The starting design is a 90-residue minibinder whose four strands and adjoining loops lie against a loop-rich surface of a DUF905 domain-containing protein from Enterobacterales. All structures and binding outcomes here come from computation, not measurement.

Target: MHTEPALSLPDGPFTRHQATSLTELYKNVAIEDDQGTHFRLVVRYNGTMVWRAWNFEPEAGRLLNCYITSYGIRKP

Starting design: MEKLLKLLEKLGVKRVRFYPNPEEEGTTIVAFYDENNEVVAIVHAKDDDASLAIFEGDDDYSPEVKELFEKHKDEIKKLAIEALKEKGLI

Folding the sequences together gives this model.
């Protein structure tokens, strides 16, 4: 028996490594609008965007975590 | 800062925000927001170097706005650097 903490973003800005880890866990979480130095992490459900945030915005991680908890679909 | 905002109002920018870039130490993001709180362009700056990235997402693209940003890009970059120096961020 064990529990591992759910992978999540820091409450504020986040890095590409942190975002990539989530895109590998959830099939409906993706990096979009990637311009190299900045990017957005996007949560889609049934093809519809439910949330997105730029990696540099305050509270970006906190809000993304909420939407991933609510809408995230784990990869097999 | 006043000069930058005056120019950007002609381009539809209503708000300018400054953030450290979590991806690159020593780099600052200057994000330009429209009236819908959507980012339309970004300057990211390190020391006296700056680059302008115009947001080119499929549905957020306006060729007229992009053309105006390109026309003024050197001035926008210069003024963004000046604004950052005034704020002590670089």
């Amino acid at each position: 028996m064990h529990t591992e903490p759910a992978l999540s973003l820091p409450d504020g800005p986040f890095t590409r490594h942190q975002a990539t880890s989530l895109t590998e866990l959830y099939k409906n979480v993706a990096i979009e609008d990637d311009q190299g130095t900045h990017f957005r992490l996007v949560v889609r459900y049934n093809g519809t965007m439910v949330w997105r945030a730029w990696n540099f915005e305050p509270e970006a991680g906190r809000l993304l975590n909420c939407y991933i908890t609510s809408y995230g679909i784990r990869k097999p | 800062m006043e000069k930058l905002l005056k120019l950007l109002e002609k381009l539809g920018v209503k708000r300018v925000r400054f953030y450290p870039n979590p991806e690159e130490e020593g780099t600052t993001i200057v994000a330009f927001y429209d009236e819908n709180n959507e980012v339309v362009a970004i300057v990211h700056a390190k020391d006296d170097d700056a680059s302008l990235a115009i947001f080119e997402g499929d549905d957020d693209y306006s060729p007229e706005v992009k053309e105006l940003f390109e026309k003024h890009k050197d001035e926008i970059k210069k003024l963004a650097i000046e604004a950052l120096k005034e704020k002590g961020l670089i």

Binder Y19, I29, A31 and I42 gather around target F56, while binder V39 and F55 rest on target W54. The binder loop carrying N21, P22 and E23 reaches target P13 to R16 and T37. Each design modifies the baseline, the best sequence so far.

The first design combines A53->G and F55->D, at residues touching target Q35 and W54, respectively. The pair is predicted to be neutral and is not kept. G53 only grazes Q35, and D55 trades the W54 contact for a salt bridge to target R40, near the like charge of target D33. Gains and losses may cancel.

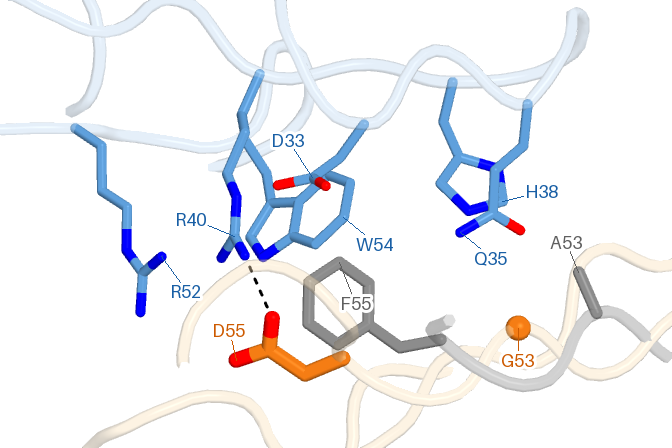
A53->G and F55->D near target D33, Q35, R40 and W54, with old side chains gray, new ones orange and target residues blue. Each close-up shows one of several predicted models, with close polar atoms joined by dashes; the text counts only contacts that most of the models share.

N21->S shortens a loop residue that hydrogen-bonds to the backbone of target T37. The predicted effect is positive, and S21 enters the baseline. Serine itself hardly reaches T37, but binder E23 and E24 now touch it, suggesting that the smaller residue lets the loop settle closer.

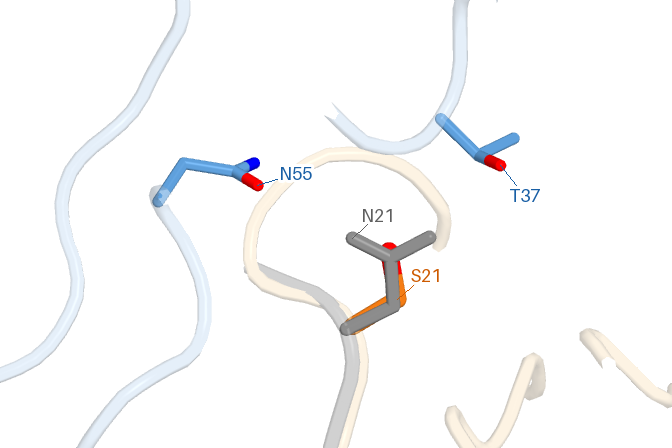
N21->S beside target T37 and N55.

Y19->K replaces a first-strand ring lying against target F56 and P58. It is predicted to impair binding severely. The binder can no longer be placed reliably, so its contacts are unknown; a flexible, charged chain probably covers this nonpolar patch poorly.

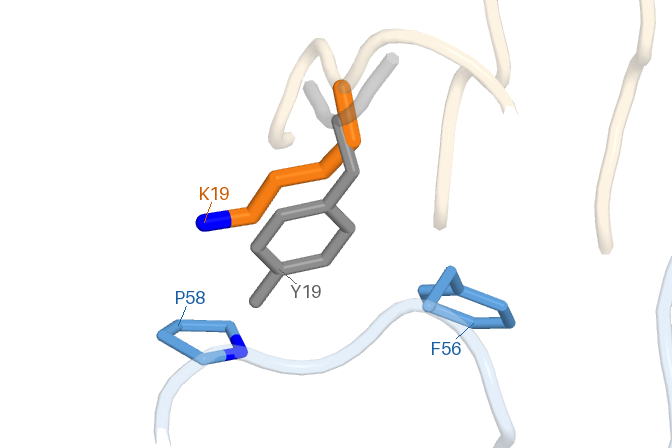
Y19->K with target F56 and P58.

F55->Y adds a hydroxyl to the fourth-strand ring resting on target W54. This replacement is predicted to improve binding greatly and is carried forward. Y55 retains W54, touches target D33 and hydrogen-bonds to target H38, apparently adding a polar anchor without sacrificing packing. Elsewhere, binder S21 bonds to the backbone of target T37, and binder E23 gains a salt bridge to target R16 and a hydrogen bond to target N55.

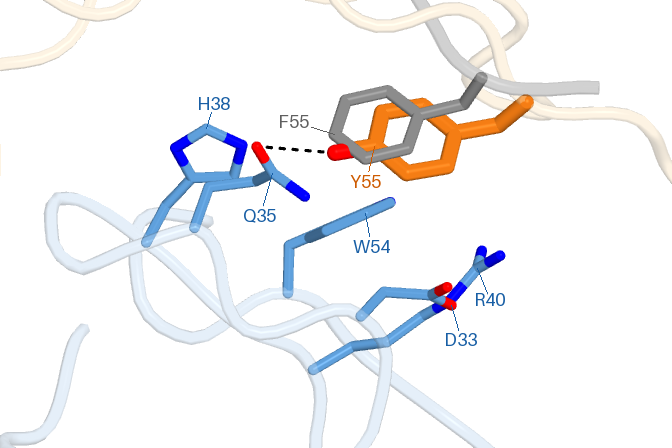
F55->Y among target D33, H38 and W54.

E23->L puts a hydrophobic residue in place of that glutamate, which also touches target T15, T37 and F39 and bonds to the backbone of target R16. The predicted effect is strongly negative. Leucine keeps only F39, and neighbouring binder residues lose hold of T37. The carboxylate's polar bonds likely secure the loop.

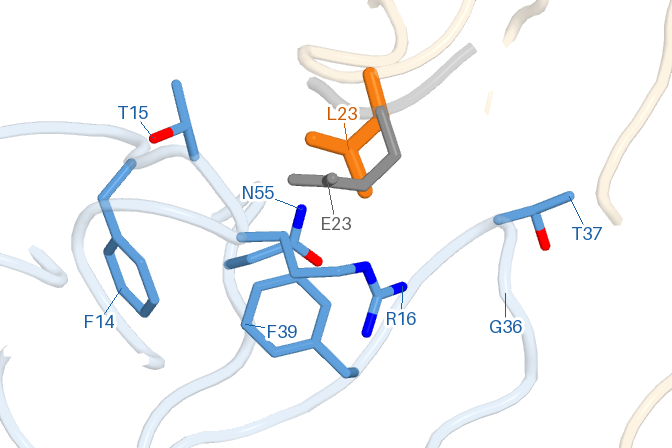
E23->L near target T15, R16, T37, F39 and N55.

In the second strand, Y33->N alters a hydrogen-bond partner of target E57. It is predicted to be highly damaging. N33 makes no stable target contact, presumably because asparagine, although polar, is too short to span the gap.

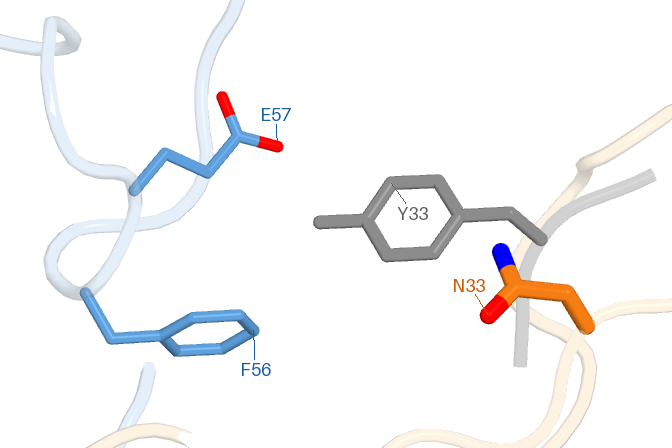
Y33->N beside target F56 and E57.

I42->V removes one carbon from a third-strand residue nestled against target H38, W54 and F56. This design is predicted to impair binding. Valine still meets H38 and F56 but misses W54, and several loop bonds disappear. Isoleucine seems to fill the space among these rings better.

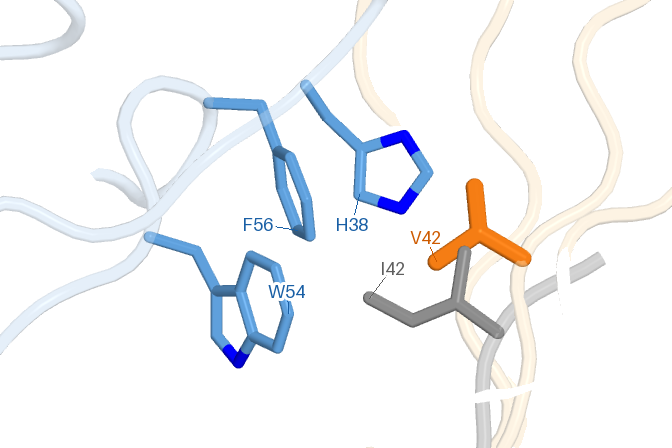
I42->V among target H38, W54 and F56.

I29->T and Y55->A come together: binder I29 touches target H38 and F56, and binder Y55 engages target D33, H38 and W54. The combination is predicted to be strongly deleterious. T29 retains only F56, and A55 only W54. Lost contact with H38 is a plausible cause, though the cost cannot be divided between the replacements.

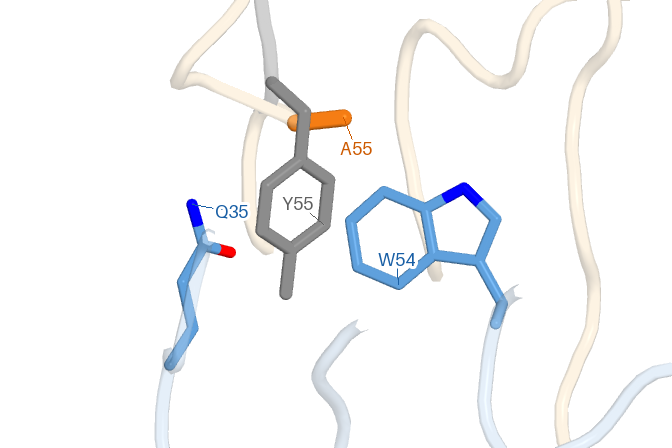
Y55->A near target Q35 and W54, with the old binder superposed on the new pose.

E38->Q removes the charge from a binder loop residue salt-bridged to target R52. The replacement is predicted to be tolerated, leaving the baseline unchanged. Glutamine merely brushes R52, so the bridge appears to contribute little.

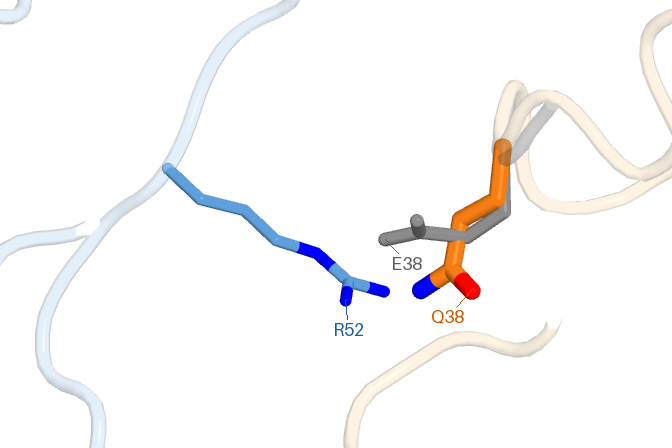
E38->Q opposite target R52.

H44->P places proline in the third strand, where histidine touches target T37 and H38 and hydrogen-bonds to the former. The predicted effect is negligible, and histidine stays. Proline keeps both packing contacts without the bond, which suggests that this bond is dispensable.

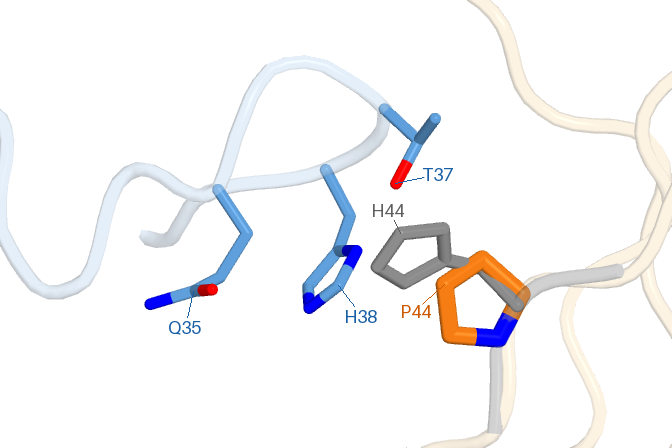
H44->P near target Q35, T37 and H38.

I29->V trims the second-strand residue that meets target H38 and F56. It is predicted to be deleterious. Like threonine earlier, valine keeps F56 but loses H38, and loop bonds also drop away. Since valine is still hydrophobic, reach probably matters here.

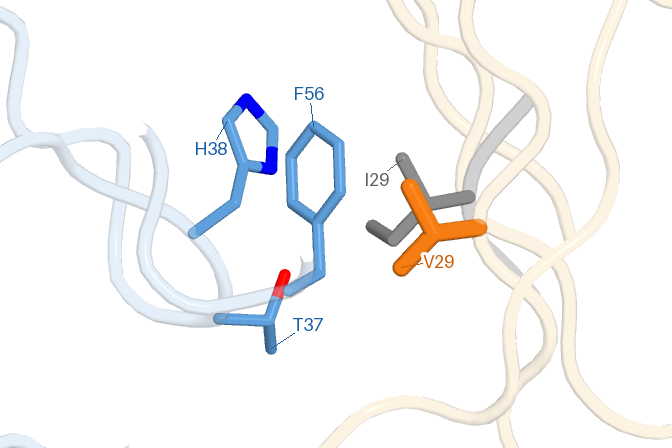
I29->V with target T37, H38 and F56.

T27->V and H44->E change two residues touching target T37, with binder H44 also contacting target H38. Together they are predicted to be advantageous, and both join the baseline. V27 stays against T37, while E44 adds contact with target G36 and hydrogen-bonds to the backbones and side chains of T37 and H38. This network could explain the gain, but neither replacement is tested alone.

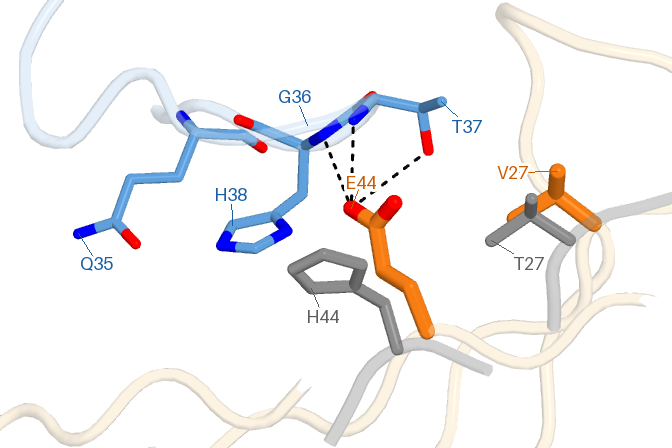
T27->V and H44->E along target Q35, G36, T37 and H38.

Y55->T substitutes a small hydroxyl-bearing residue for the ring spanning target D33, H38 and W54. The predicted effect is sharply negative. Threonine touches only W54 and makes no bond to H38, implying that the hydroxyl needs the ring to position it.

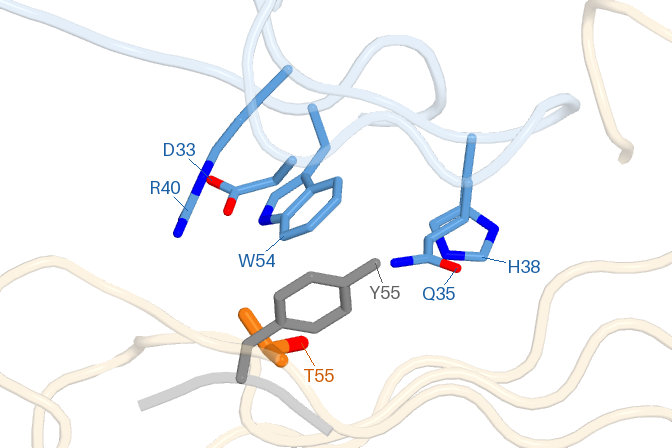
Y55->T among target D33, H38 and W54.

T28->Q, in the second strand, and L68->K, in the second helix, affect residues with no lasting target contact. The pair is predicted to be neutral and is set aside. Neither new side chain engages the target, which likely explains the result.

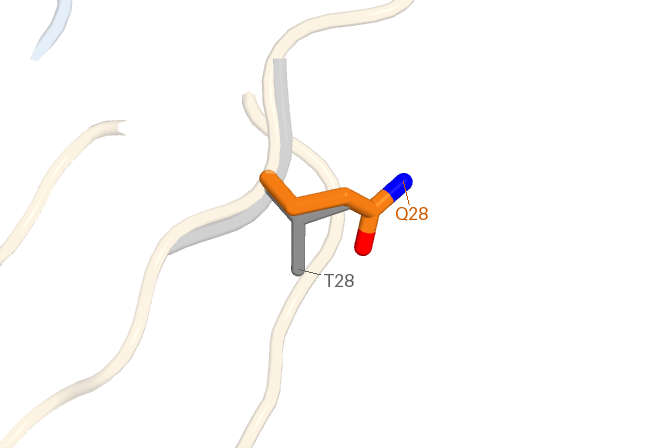
T28->Q in the paired design, with no target residue close enough to draw.

T28->Q is then made alone, at the same non-contacting position. Predicted binding is essentially unchanged, and the baseline stands. Glutamine again finds no partner, and the result argues against opposing effects hidden in the preceding pair.

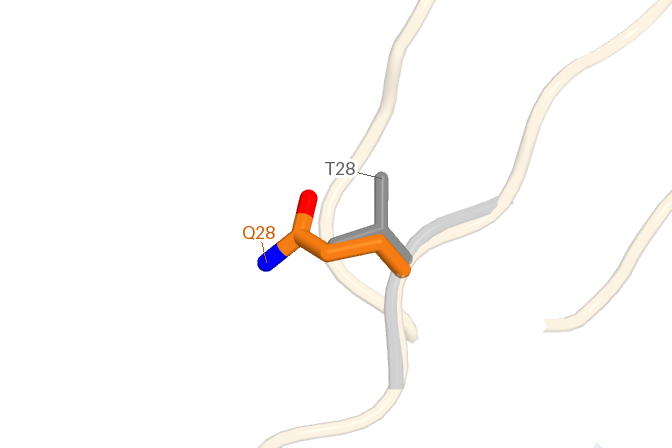
T28->Q alone, with no target residue nearby.

E56->P changes the binder loop residue just after Y55, one without a stable target contact. It is predicted to be very damaging. Proline makes no contact either, so direct interactions do not explain the drop. Binder S21 and E44 each lose a hydrogen bond to target T37, perhaps because proline's constrained backbone shifts the sheet.

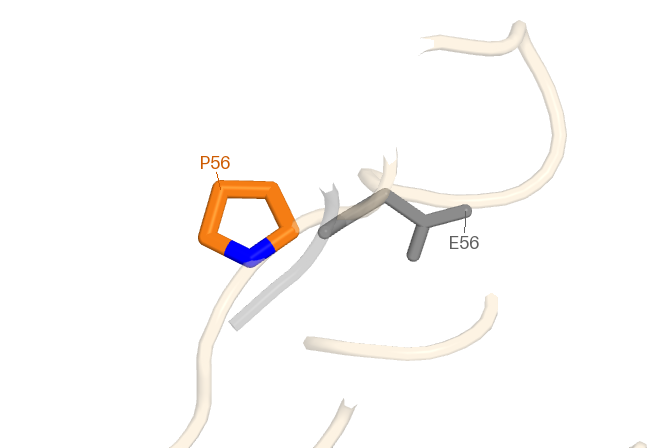
E56->P, with no target residue within drawing range.

E23->M gives a long, uncharged chain to the position touching target T15, R16 and T37 and bonding to R16. This design is predicted to impair binding greatly. Methionine preserves all three packing contacts but forms neither the salt bridge nor the backbone hydrogen bond. Taken with leucine, this points to a need for the carboxylate beyond mere bulk.

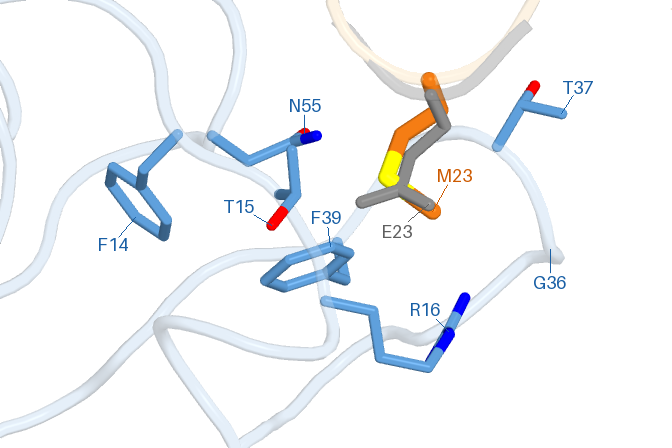
E23->M near target T15, R16 and T37.

The best design overall carries N21->S, T27->V, H44->E and F55->Y. It is predicted to bind far better than the start, with a confidently modelled interface.

Final design: MEKLLKLLEKLGVKRVRFYPSPEEEGVTIVAFYDENNEVVAIVEAKDDDASLAIYEGDDDYSPEVKELFEKHKDEIKKLAIEALKEKGLI

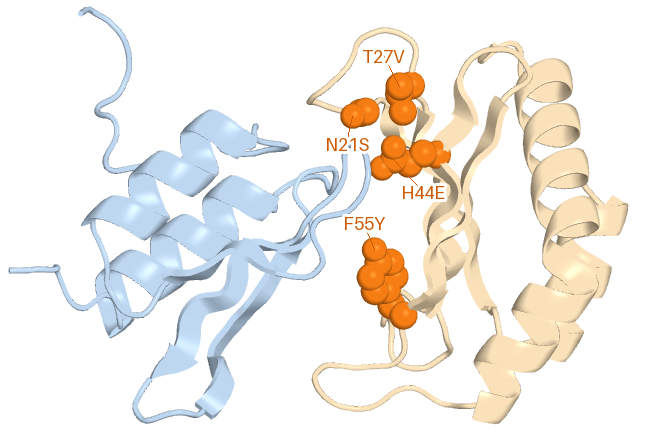
The final complex, with the target pale blue, the binder pale orange and side chains differing from the start as orange spheres.

The predictions favor a binder that covers target H38, W54 and F56 with full-sized nonpolar groups and surrounds them with well-placed polar bonds. On the binder, this means an aromatic ring at 19, isoleucine at 29 and 42, tyrosine at 33 to reach target E57, and tyrosine at 55 to link target W54 and H38. Glutamate is preferred at binder position 23, facing target R16, and a small serine at 21. Binder V27 and E44 are favored as a pair against the target loop from G36 to H38.

Binder positions 28, 38 and 68 accept the replacements tried. The predictions argue against shortening the isoleucines, replacing the interface tyrosines with non-aromatic residues, making position 23 hydrophobic, or introducing proline at binder position 56.